# Design review: a minibinder for a Trifolium RNase H type-1 domain

The starting design was a helical minibinder of 83 residues that had no reliably predicted position on its target. That target was an RNase H type-1 domain-containing protein from Trifolium, and the sequence used may be just one domain of it.

Target sequence: MPASGWVCLNTDGASKGEAGASGCGGILQHDNGTWLAGFAKFLGNTTAYMAEIWGLYEGLCLARNLGITRLEVQVDSEALVKAIQGSNVGGNMYWNIMKKIQELLNLDWEIRLTHIYREANRCADILANMGSNLAANKMIYEEPPLEVRQVLFDDFRGVSLPRVVLM

Starting binder sequence: SLFEALEELIRKGDAGAVFLIIQRILVREIKAGPDVLSDEERKLLHAIFKEILRKIEEGEKVDMNSERFKKLKRIVQRIMRAQ

All structures and binding effects here were predicted by computation, and none was measured in a laboratory. A script chose the changes and applied them to the template, meaning the best binder design at that point.

## Helices 2 and 3 of the binder

With K50->Y, the predicted hold of the binder on the target loosened. The change put an aromatic ring in place of a flexible, positively charged side chain on helix 3. Neither version had a dependable placement, so contacts could not explain the loss, and the template stayed as it was.

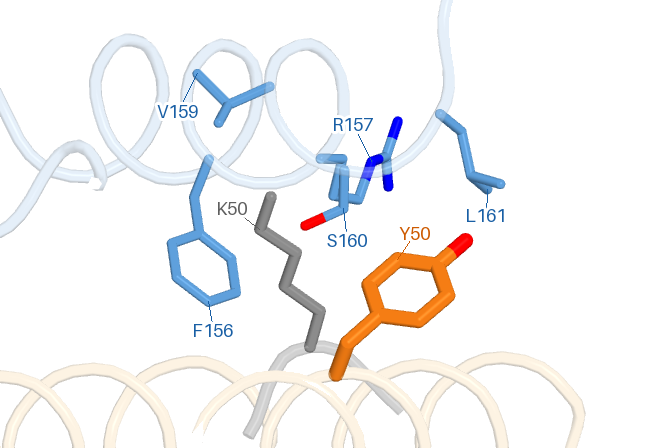
K50->Y, with the old side chain in gray, the new one in orange, and target residues F156, R157, V159, S160 and L161 in blue. The close-ups each come from a single predicted structure, whose polar contacts are dashed; the discussion ignores those that don't recur across predictions.

Carrying F19->Q + L26->Y, the binder was expected to attach less firmly. Two hydrophobic residues on helix 2 gave way to a polar amide and a larger ring bearing a hydroxyl. The binding position remained uncertain, neither change could be blamed individually, and both were dropped.

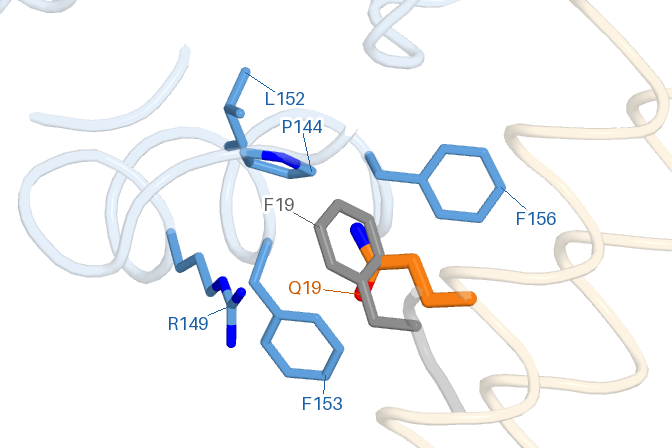
F19->Q, shown with target residues P144, R149, L152, F153 and F156.

In the calculations, Q23->M appeared roughly neutral for binding. This design did have a defined placement, with the methionine on helix 2 resting against target T34, a residue whose methyl group can suit a nonpolar neighbor. That brought no clear advantage, and the starting design remained the template.

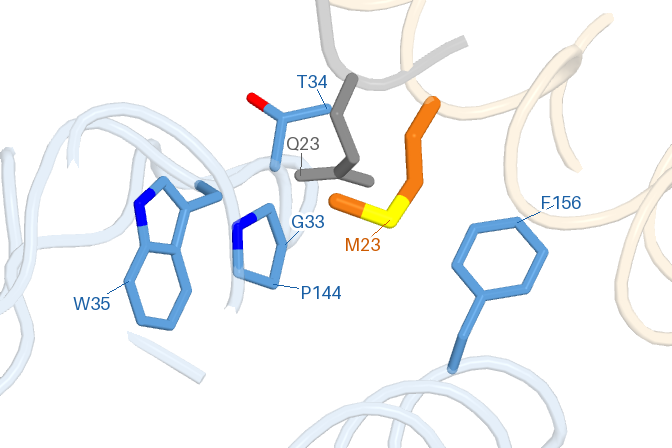
Q23->M, shown with target residues G33, T34, W35, P144 and F156.

Introducing Q23->H + V27->A decreased the predicted affinity. The pair added an imidazole ring to helix 2 and trimmed a hydrophobic side chain one turn along. With no trustworthy placement before or after, the cause stayed unclear, and neither change was kept.

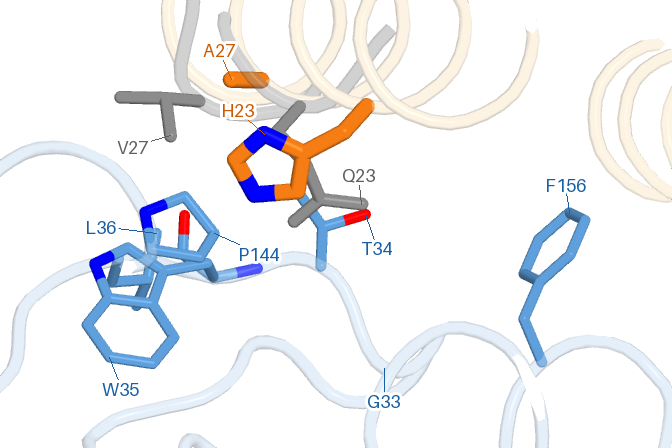
Q23->H + V27->A, shown with target residues G33, T34, W35, L36, P144 and F156.

## Helix 3 and the target helix around F153 and F156

In the model, H46->T + E57->S made the binder stickier toward the target. Where the template had no settled position, this design set binder T46 against target F156, while binder S57 grazed target F153 and R157. Smaller, uncharged side chains may have let helix 3 approach the aromatic rings, although the effects of the two changes were not separated. This design became the template.

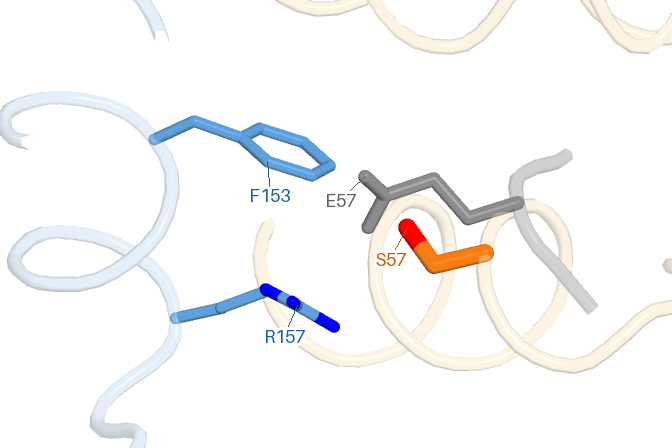
E57->S, shown with target residues F153 and R157.

For L53->A, computed affinity improved over the template. The leucine on helix 3 had rested against target F153 and F156, and the alanine kept both contacts, while binder S57 now packed against target R157. A plausible reading was that leucine had been bulkier than the site needed and a methyl group allowed a closer fit. The change was carried forward.

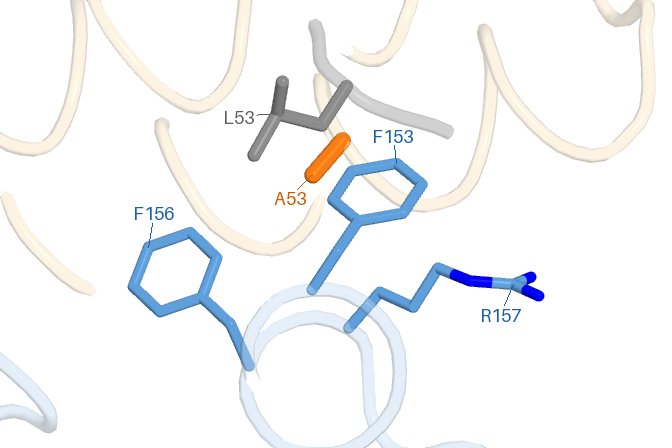
L53->A, shown with target residues F153, F156 and R157.

## The target loop from H30 to W35 and the aromatic patch

With I30->N + A53->S, the modelled hold on the target loosened sharply. Binder I30, on helix 2, had lain against target H30 and T34. Asparagine still met target H30 and formed hydrogen bonds to target N32 and T34, but binder Q23 lost its bond to the backbone of target W35. On helix 3, serine kept the alanine's contact with target F156 and lost the one with F153.

Polar groups must shed water to enter an interface, and the new bonds may not have repaid that cost and the lost contacts. Neither change could be singled out, and both were discarded.

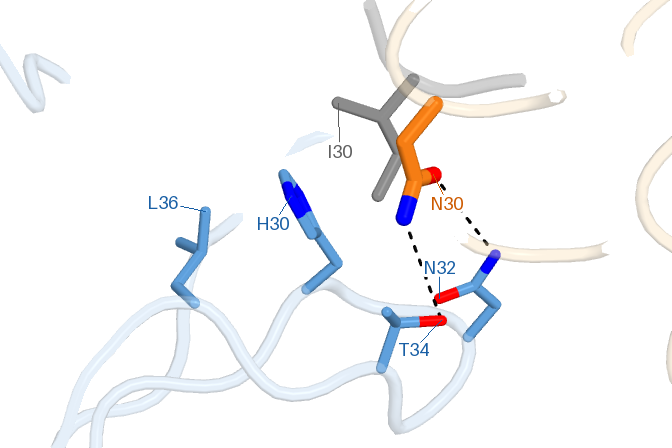
I30->N, shown with target residues H30, N32, T34 and L36.

Carrying L20->F + F49->Q, the binder was predicted to attach far less firmly. On helix 2, L20 had touched only target R149, whereas phenylalanine also reached target P144, L152 and F153. On helix 3, glutamine still met target F156 but offered it no aromatic ring.

The binder also shifted. Its Q23 and V27 gained contact with target T34, and its I56 with target F153, while its A15, F19 and I22 lost contact with target F153, L152 and F156, respectively. The new contacts apparently did not make up for the disturbed hydrophobic packing, and the pair was not kept.

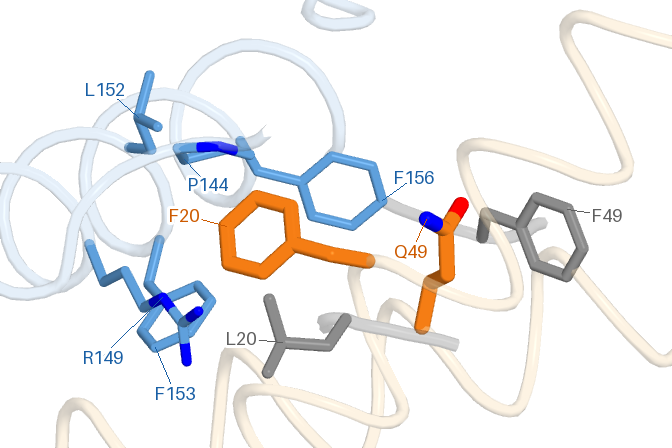
L20->F + F49->Q, shown with target residues P144, R149, L152, F153 and F156.

Made on the current template, Q23->M appeared to compromise predicted binding. The glutamine had formed a hydrogen bond to the backbone of target W35, whereas methionine lay against target F156. Losing that bond was a likely cause, which would also fit the neutral result in the starting design, where no such bond had been established. Glutamine stayed.

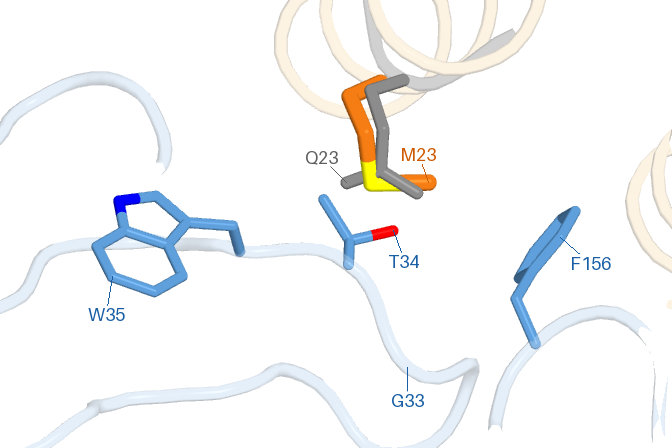
Q23->M, shown with target residues G33, T34, W35 and F156.

## Along the length of helix 2

Introducing A15->G decreased the computed affinity. The alanine, near the start of helix 2, had sat against target F153, and glycine only brushed that ring. Removing the methyl group probably cost useful packing, and glycine may also have made the helix less stable. The template was retained.

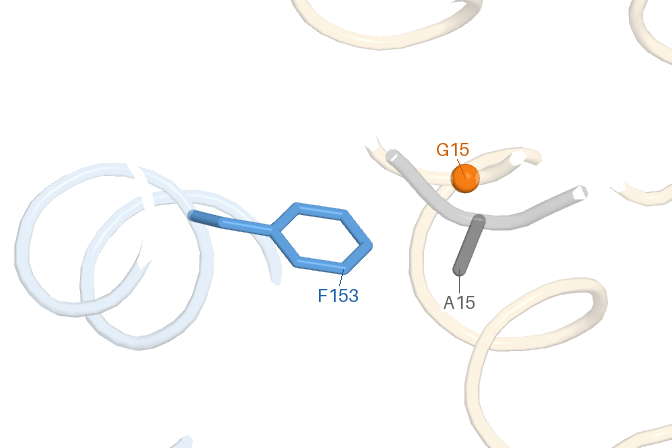
A15->G, shown with target residue F153.

As modelled, I30->E left the binder much less sticky toward the target. Isoleucine had contacted target H30 and T34, but with glutamate the binder could no longer be placed reliably, and the change was rejected. This single substitution suggested that the site preferred nonpolar bulk to a negative charge. The earlier design with asparagine here was consistent with a nonpolar preference, though it carried a second change.

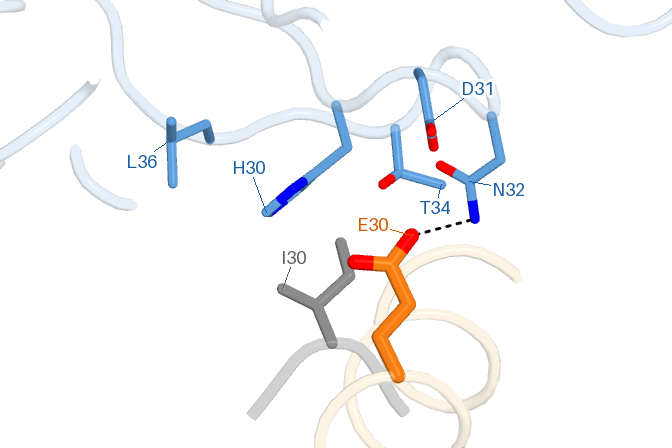
I30->E, shown with target residues H30, D31, N32, T34 and L36.

For A15->T + E29->I, predicted affinity fell below that of the template. Threonine met target F153 as alanine had, and binder position 29 made no lasting target contact in either form. The contacts therefore did not explain the loss. Both new residues are beta-branched and may have suited the helix less well. Neither was kept.

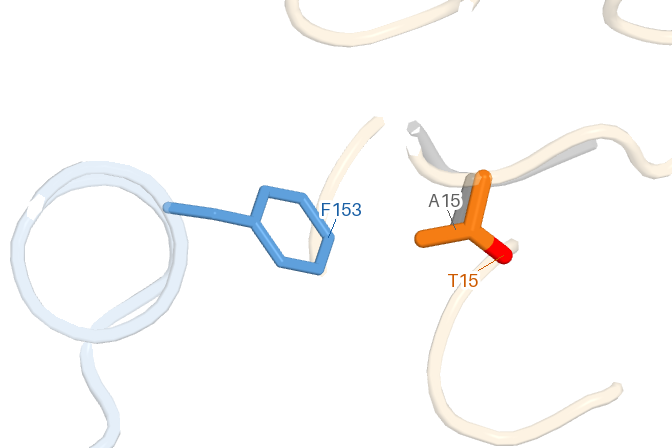
A15->T, shown with target residue F153.

With I22->V + Q23->R, the binder's expected hold loosened greatly. In the template, binder I22 had leaned on target F156 and binder Q23 had bonded to the backbone of target W35. The new design had no dependable placement. Shortening the hydrophobic side chain, replacing the amide with a long charged group, or both could have been responsible. The template stood.

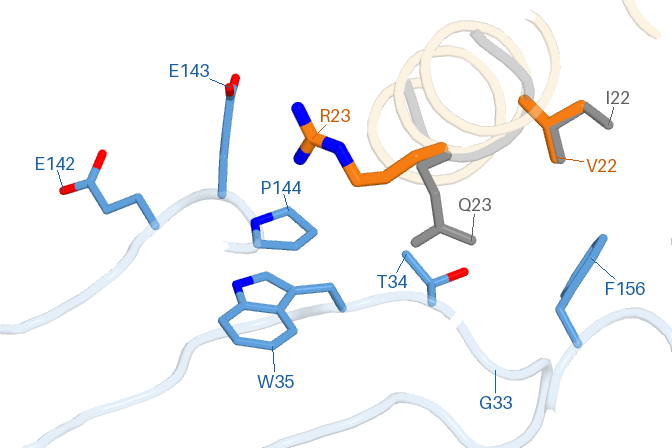
I22->V + Q23->R, laid onto the earlier design's pose and shown with target residues G33, T34, W35, E142, E143, P144 and F156.

## The interface near target N32, R149 and Q150

Carrying L20->F + T46->L, the binder was predicted to attach more firmly. On helix 3, T46 by now only skimmed target N32, and leucine packed against it. On helix 2, L20 had touched target R149, while phenylalanine found no consistent partner. Target N32 gained hydrogen bonds from binder E29 and the backbone of binder L26, and binder V27 met target T34. In exchange, binder Q23 lost its bond to target W35, and binder I30 left target T34.

The benefit may have come from this new fit around the target loop, though neither change was tested alone. L20->F had now appeared in both a large predicted loss and a gain, which cast suspicion on F49->Q in the earlier pair without proving it responsible. This design became the template.

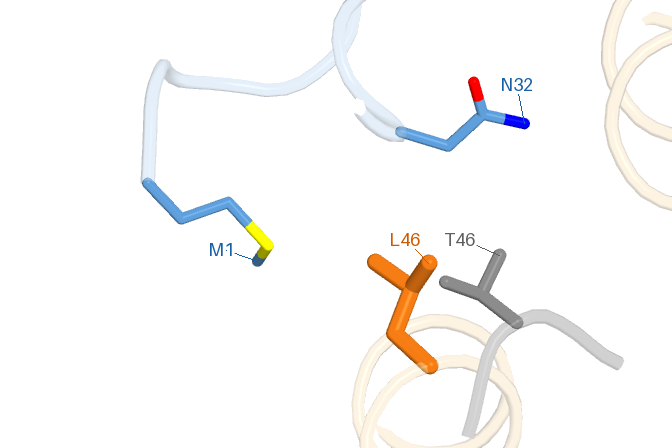
T46->L, shown with target residues M1 and N32.

In the calculations, G16->M + A17->G + K50->Q appeared to boost binding. On helix 2, G16 had lacked a stable target contact, whereas methionine reached target Q150 and F153. Binder position 17 had no regular partner before or after. On helix 3, glutamine preserved the lysine's packing against target F156 and added a hydrogen bond to that residue's backbone. Binder F20 came to rest on target R149, while binder E29 lost its bond to target N32.

Both the added nonpolar surface and the new backbone bond could have helped, but their shares were unknown. All three changes were carried forward.

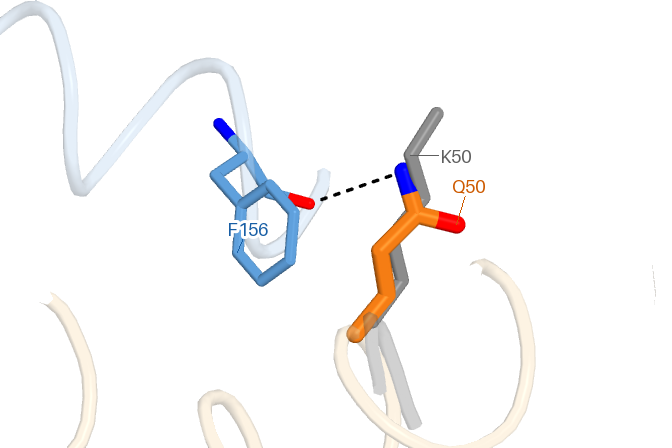
K50->Q, shown with target residue F156.

## The whole interface

That last design was the best overall, with far better predicted binding than the start and a confidently modelled interface. It differed from the starting design by G16->M + A17->G + L20->F + H46->L + K50->Q + L53->A + E57->S.

Final binder sequence: SLFEALEELIRKGDAMGVFFIIQRILVREIKAGPDVLSDEERKLLLAIFQEIARKISEGEKVDMNSERFKKLKRIVQRIMRAQ

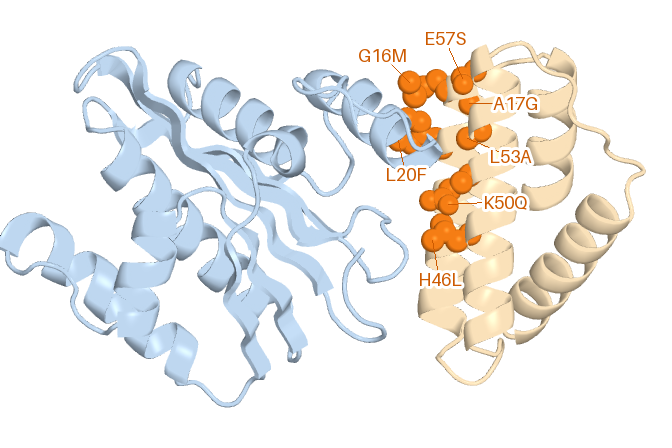
The whole final complex, with the target in pale blue, the binder in pale orange, and side chains that differ from the start as orange spheres.

The predictions favored a mostly hydrophobic face, built from helices 2 and 3, around target F153 and F156. Binder F19, I22, L26, L46, F49, Q50 and A53 surrounded target F156, while binder A15, M16, F19 and S57 covered target F153. Size appeared to matter too: alanine was preferred to glycine at binder position 15 and to leucine at 53. Larger side chains fitted at binder positions 16 and 20, reaching target Q150 and R149.

Toward the target loop, the favored design placed aliphatic L26 and V27 against target T34, and its I30 against target H30 and N32. Its polar contacts had specific partners. Binder R42 formed a salt bridge with target D31, and hydrogen bonds joined the binder L26 backbone to target N32, binder Q50 to the target F156 backbone, and binder S57 to target R157.

The predictions argued most directly against glutamate at binder position 30, glycine at 15, and methionine at 23 while glutamine there bonded to the target backbone. With less certainty, because the changes came in pairs, they also disfavored polar replacements at binder positions 19, 30, 49 and 53 and a shorter side chain at 22. Overall, they favored keeping the nonpolar packing intact and adding hydrogen bonds where these did not displace it.